Edits to a nanobody designed against a pyrophosphokinase

The target was 2-amino-4-hydroxy-6-hydroxymethyldihydropteridine pyrophosphokinase from a Deltaproteobacteria bacterium.

Target sequence: MVHEVVIGLGSNIRPETHLELAVKELESRFSVSRRSSWSRTEPVGITDQPDFFNGAVLLKTNLEQNALKRMLREIEDQMGRDRSLPKSGPRVIDLDILIWNREVVDEDYYERDFLRKGVAEILPDFEAN

Starting nanobody, numbered sequentially: QVQLVESGGGLVQAGDSLRLSCAASGRTDSIYTMGWFRQAPGKERERVASIFVRDGLTDYADSVKGRFTISRDNAKRTLYLQMNTLKPEDTAVYYCAAHEFPLRSYWGQGTQVTVSS

Predicted complex (target, then binder):
């Protein structure tokens, strides 16, 4: 079964460099069809850190959701993400599944305008409930 | 550094099968993904199939799912693409690729597959 998936990307450590690297690493592994622009946002939680840049990509895969999550985690680890830091702190890269087959699977989508903006650029007809 | 050498392309009729091979040599221990891409005249190169080296999981483009099978023989360091039920729209140059972090890609020379109706 082929799944339609929206991946959210975020970074606040040299973000334009790291976001472009992450997109290209995704393109080397998956069929990426659309990508959004980058949006600058204030950090959530720990505010004593640089602003984030965020965006989204649209990809198709026949991997199951948990397998895709493991591959995304592997890319994050390769890029040097330090998981010993607080989850709301500075990060080289975040890669999260936001939408799985037109269903929202990350509740931050409802809370964060920048996530909705990125999704609207790549799925302009998408309506979440 | 990795070298990739492809073989198995050719001219076939619609409905026929072909098997492409890609022999890998050099230092392959840091390769995370191998795959097949194709490029038809006037089109962008597109992913056809991928195999994730660590887990052995496979992923396919919609247009080939169910018809093509990617596989890898670790002992021979060879990647295969079994292409069944070929269609004229499968006509393209097919490339073997191997990817290592960061953004290092190794490509074969390409092999032409032509499918006549």
């Amino acid at each position: 079964m082929v799944h339609e998936v929206v991946i959210g990307l975020g970074s606040n450590i040299r973000p334009e460099t790291h976001l472009e690297l992450a997109v290209k690493e995704l393109e080397s592994r998956f069929s990426v069809s659309r990508r959004s622009s980058w949006s600058r946002t204030e950090p959530v939680g720990i505010t004593d850190q640089p602003d984030f840049f965020n965006g989204a990509v649209l990809l198709k895969t026949n991997l199951e959701q948990n397998a895709l999550k493991r591959m995304l985690r592997e890319i994050e680890d390769q890029m040097g993400r330090d998981r010993s830091l607080p989850k709301s702190g500075p990060r080289v890269i975040d890669l999260d599944i936001l939408i799985w087959n037109r269903e929202v699977v990350d509740e931050d989508y409802y809370e964060r305008d920048f996530l909705r903006k990125g999704v609207a650029e790549i799925l302009p007809d998408f309506e979440a409930n | 550094q990795v070298q990739l050498v492809e073989s198995g392309g050719g001219l076939v009729q619609a409905g026929d099968s072909l098997r492409l091979s890609c022999a890998a040599s050099g230092r392959t221990d840091s390769i995370y993904t191998m795959g097949w891409f194709r490029q038809a005249p006037g089109k962008e190169r597109e992913r056809v199939a991928s195999i994730f080296v660590r887990d052995g999981l496979t992923d396919y483009a919609d247009s080939v799912k169910g018809r093509f099978t990617i596989s890898r023989d670790n002992a021979k360091r060879t990647l295969y693409l079994q292409m069944n039920t070929l269609k004229p729209e499968d006509t393209a140059v097919y490339y073997c690729a191997a990817h290592e972090f960061p953004l290092r890609s190794y490509w074969g020379q390409g092999t032409q597959v032509t499918v006549s109706s």

All complexes of target and binder were modeled, and the binding outcomes drawn from them were predictions, not measurements.

Mutant 1 carried threonine in place of Asp55 in the binder's CDR2, and predicted affinity fell sharply. Asp55 had rested against target Met71, whereas the mutant could not be placed reliably. Losing the charge or adding a branched side chain may have been responsible.

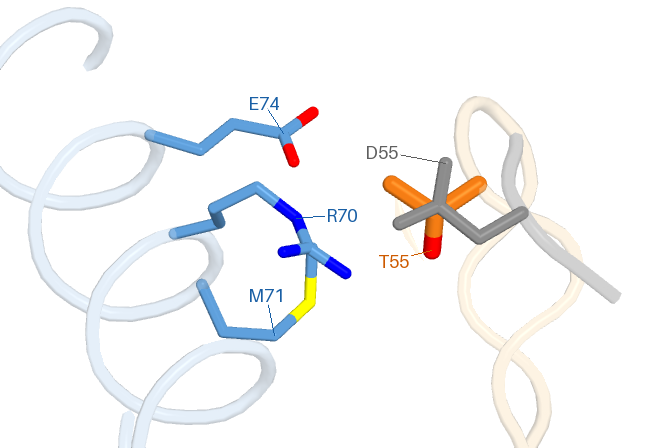
Threonine (orange) in place of Asp55 (gray), with target Arg70, Met71 and Glu74 in blue. These views use one predicted model apiece and draw its polar contacts as dashes; some don't hold up in repeat predictions, and the text doesn't count them.

Mutant 2, with histidine in place of Tyr32 (CDR1), tryptophan in place of Leu57 (CDR2) and leucine in place of Phe101 (CDR3), was a much poorer predicted binder. On the target, Tyr32 had touched Gln78, Leu57 had met Leu63, and Phe101 had spanned Leu21, Glu25, Gln78 and Met79. No dependable complex emerged, and the edits' effects could not be separated.

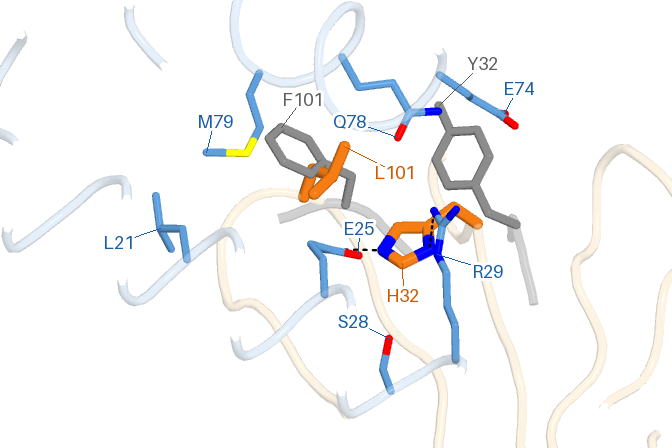
Leucine in place of Phe101 and histidine in place of Tyr32, with target Leu21, Glu25, Gln78 and Met79.

Mutant 3 combined aspartate in place of Tyr32 with two CDR2 edits, leucine in place of Phe52 and lysine in place of Arg54. Predicted affinity fell steeply, and the binding geometry became uncertain. Arg54 had only grazed target Glu74, but Phe52 had lain against target Arg29, Phe30, Leu63 and Met71. Removing its ring from that largely hydrophobic patch was one possible cause.

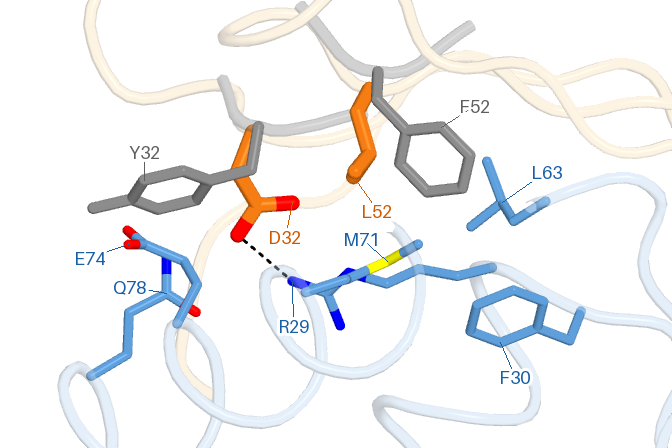
Leucine in place of Phe52 and aspartate in place of Tyr32, with target Arg29, Phe30, Leu63, Met71 and Gln78.

Serine in place of His99 in CDR3 made mutant 4 a far poorer predicted binder. The histidine had leaned on target Ser28. Serine may have been too short to do so, although no trustworthy pose was obtained to show this.

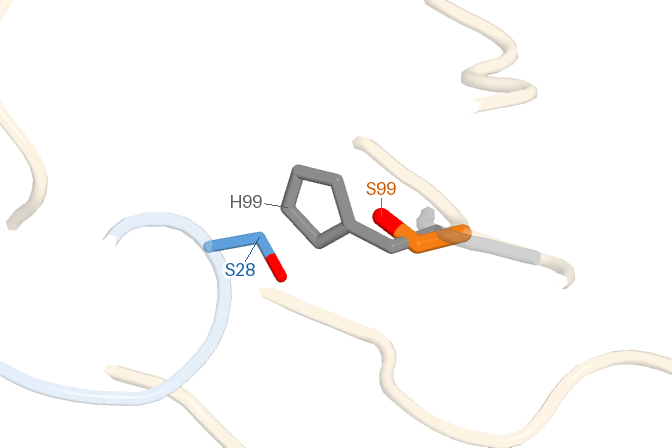
Serine in place of His99, with target Ser28.

Mutant 5 had tryptophan in place of Ser50 (CDR2) and phenylalanine in place of Leu103 (CDR3), and predicted affinity rose. Where serine had scarcely reached target Arg29, tryptophan hydrogen-bonded to that residue's backbone and packed against neighboring Phe30. Phe103 kept the contacts with target Leu21 and Lys24 and the backbone hydrogen bond to Glu25, but no longer packed against Glu25. The indole's reach plausibly outweighed this and losses elsewhere, though neither edit was tested alone. This mutant replaced the starting design as the parent sequence.

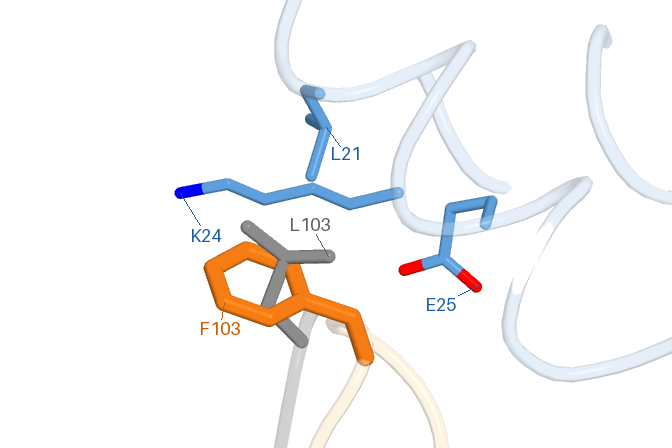
Phenylalanine in place of Leu103, with target Leu21, Lys24 and Glu25.

With alanine in place of Leu57 and leucine in place of Phe103, mutant 6 was a much poorer predicted binder and had no convincing docked position. Leu57 had covered target Leu63 and Met71, which a methyl group probably could not do, but the edit at 103 may also have contributed.

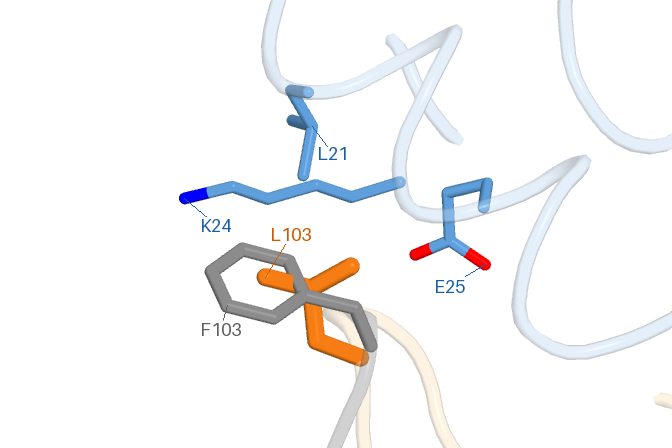
Leucine in place of Phe103, with target Leu21, Lys24 and Glu25.

Mutant 7 put lysine in place of Tyr32 and serine in place of Trp50; predicted affinity fell greatly, leaving no reliable pose. In the parent sequence, Tyr32 hydrogen-bonded to target Glu25 and Ser28 and lay against Arg29. Lysine might have been repelled by that arginine, while serine lacked the indole that had engaged target Arg29 and Phe30.

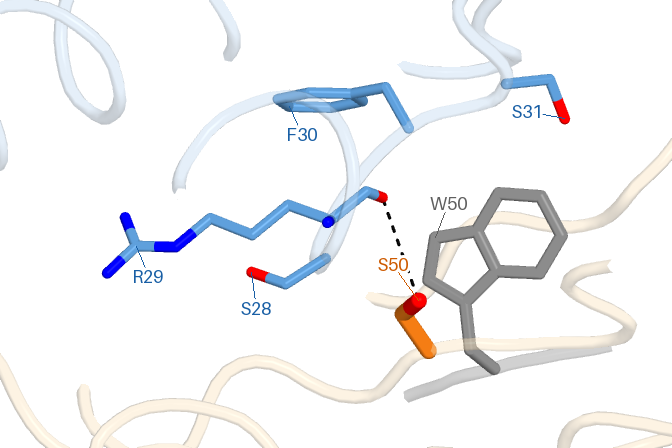
Serine in place of Trp50, with target Ser28, Arg29, Phe30 and Ser31.

Mutant 8, with aspartate in place of Tyr32, was a better predicted binder. Tyrosine's hydrogen bonds to target Glu25 and Ser28 gave way to a salt bridge with Arg29 and a hydrogen bond to Gln78, suggesting that charge pairing suited this site. Binder Trp50 and His99 also gained contacts with target Ser31 and Arg29, respectively. The same edit had appeared in mutant 3, but with other edits and without Trp50. Asp32 was carried forward.

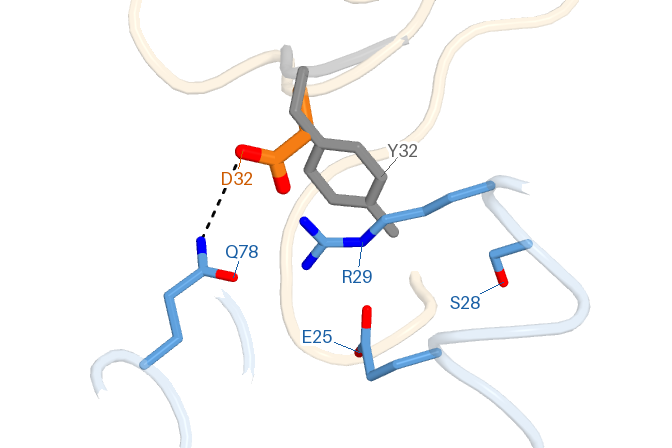
Aspartate in place of Tyr32, with target Glu25, Ser28, Arg29 and Gln78.

Mutant 9 had glycine in place of Thr33 (CDR1) and tyrosine in place of both Phe101 and Phe103. Predicted affinity fell markedly. The tyrosines preserved the old contacts, and Tyr101 added a hydrogen bond to the backbone of target Gln78. However, position 33 and Asp32 stopped packing against target Arg29, and Trp50 lost its hydrogen bond there, so a looser fit around this arginine was a plausible cause.

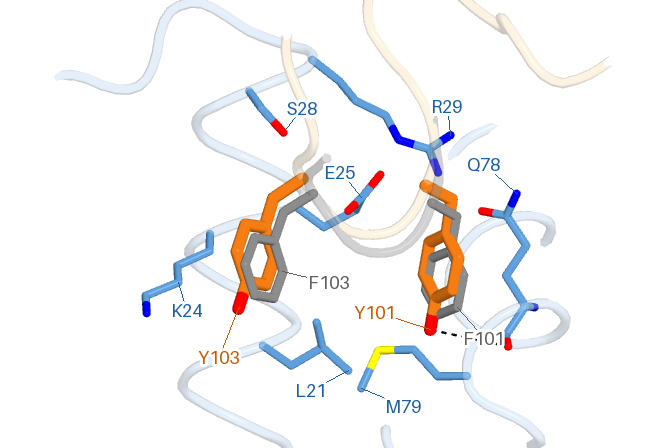
Tyrosine in place of Phe101 and Phe103, with target Leu21, Lys24, Glu25, Gln78 and Met79.

Tyrosine in place of Asp32, tryptophan in place of Phe52 and leucine in place of Phe103 made mutant 10 a far poorer predicted binder. The salt bridge to target Arg29 disappeared, and Trp52 missed that arginine while retaining target Phe30, Leu63 and Met71. New hydrogen bonds to target Asn62 apparently did not compensate.

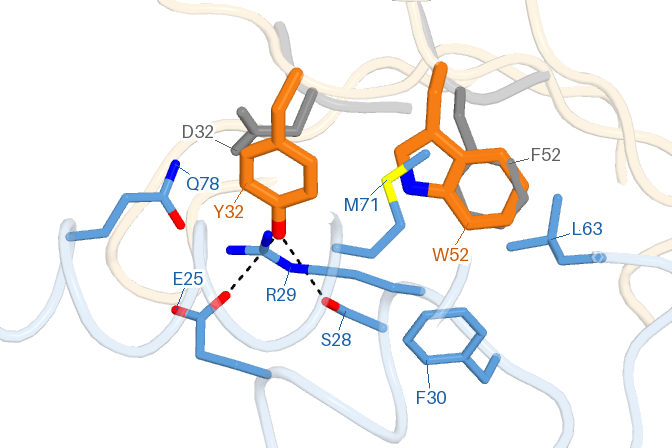
Tryptophan in place of Phe52 and tyrosine in place of Asp32, with target Arg29, Phe30, Leu63 and Met71.

In mutant 11, with glycine in place of Ser30 (CDR1), leucine in place of Phe103 and aspartate in place of Ser105 (CDR3), predicted affinity rose. Leu103 regained packing against target Glu25, Asp105 just brushed target Ser28, and position 30 made no lasting contact before or after. Binder Asp32 kept its salt bridge but lost its other contacts. These shifts did not clearly explain the gain. All three edits entered the parent sequence.

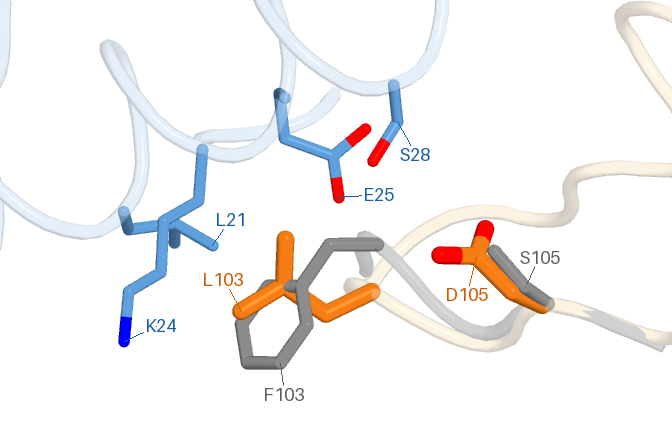
Leucine in place of Phe103 and aspartate in place of Ser105, with target Leu21, Lys24, Glu25 and Ser28.

Mutant 12, carrying tryptophan in place of Arg54 and proline in place of Leu103, was a much poorer predicted binder with no well-defined pose. In the parent sequence, Arg54 formed a salt bridge with target Glu74, which tryptophan could not replace. Proline, lacking an amide hydrogen, may also have broken the backbone hydrogen bond to target Glu25.

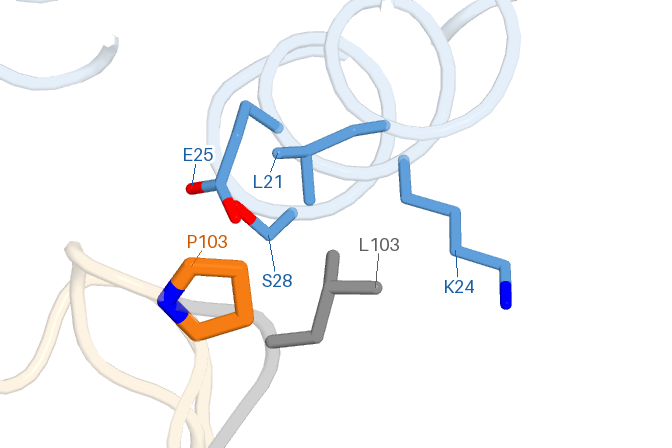
Proline in place of Leu103, with target Leu21, Lys24 and Glu25.

With valine in place of Pro102 in CDR3, the predicted affinity of mutant 13 fell sharply. Proline had only skimmed target Leu21 and Glu25; valine packed against the former and made a backbone hydrogen bond to the latter. Yet binder Leu103 lost target Leu21, and binder Arg47 and His99 lost their packing against target Arg29. Proline's rigidity may have held the loop in a shape that suited its neighbors.

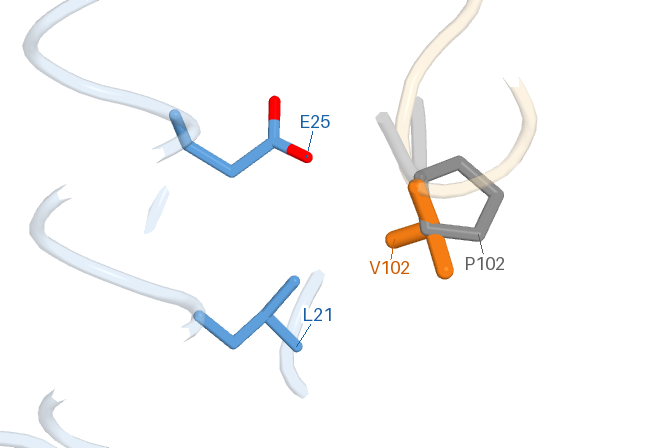
Valine in place of Pro102, with target Leu21 and Glu25.

Valine in place of Leu57 made mutant 14 a poorer predicted binder. The shorter side chain kept target Leu63 and picked up Asn62 but no longer reached Met71, and binder Arg54 came near the like-charged target Arg70. Leucine's length seemed to suit this hydrophobic patch.

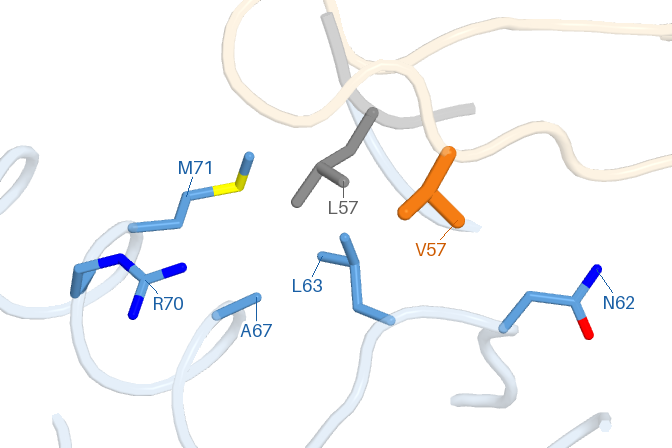
Valine in place of Leu57, with target Asn62, Leu63, Arg70 and Met71.

Mutant 15 combined proline in place of Asp59 (CDR2), glutamine in place of His99 and isoleucine in place of Leu103, and predicted affinity fell steeply. The nanobody docked differently, with Pro59 on target Pro124, Ile103 on target Trp38 and Gln99 without a stable partner. Removing the hydrogen bonds from Asp59 to target Thr61 and Asn62, and from His99 to target Glu25, may have unseated it.

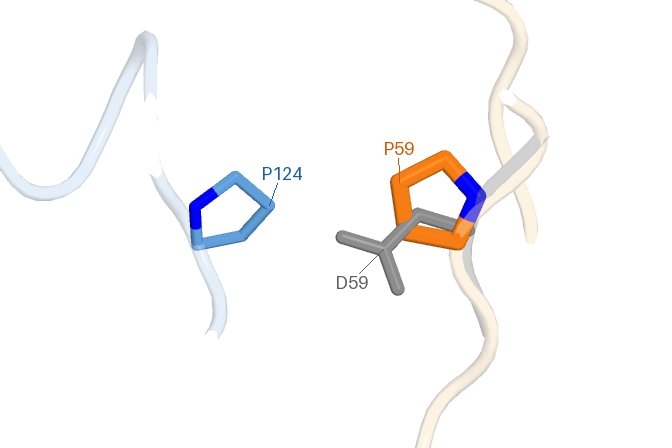
Proline in place of Asp59, with target Pro124 and the old binder superimposed on the mutant's pose.

Mutant 16, with glycine in place of Thr58 in CDR2, was a poorer predicted binder. Both residues made only glancing contact with target Leu63, although binder Arg47 lost its packing against target Arg29. The cost was perhaps indirect, through greater backbone flexibility.

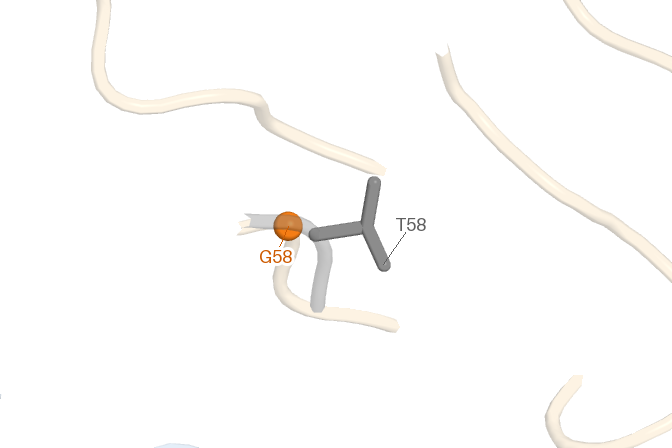
Glycine in place of Thr58, with no target residue near enough to be drawn.

The best design overall was mutant 11, a far better predicted binder than the starting nanobody, with a confidently modeled interface. It differed from the start by Gly30, Asp32, Trp50 and Asp105, position 103 having returned to leucine.

Final sequence: QVQLVESGGGLVQAGDSLRLSCAASGRTDGIDTMGWFRQAPGKERERVAWIFVRDGLTDYADSVKGRFTISRDNAKRTLYLQMNTLKPEDTAVYYCAAHEFPLRDYWGQGTQVTVSS

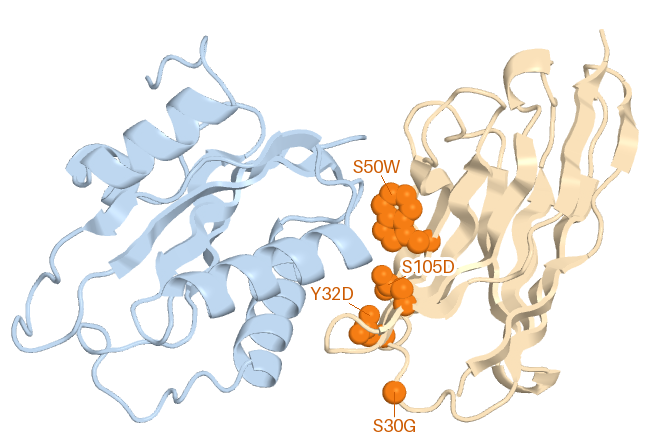
The final complex, with the target pale blue, the binder pale orange and side chains that differ from the start as orange spheres.

Taken together, the predictions favored a binder that surrounded target Arg29, with a carboxylate at 32 for its charge, tryptophan at 50 for its backbone, and Phe52, His99 and framework Arg47 packed around it. The target's Leu63 and Met71 patch suited Phe52 and the full length of Leu57, while the helical surface around Leu21 and Glu25 suited hydrophobic Phe101 and Leu103 with a rigid Pro102 between them. Polar anchors came from binder Arg54 at target Glu74, Asp55 at target Arg70, and Asp59 at target Thr61 and Asn62. Single edits argued against threonine at 55, valine at 57 or 102, glycine at 58 and serine at 99; lysine at 32 and proline at 59 or 103 were disfavored only as parts of combinations. Added local contacts did not raise predicted affinity when the fit around target Arg29 loosened at several positions at once.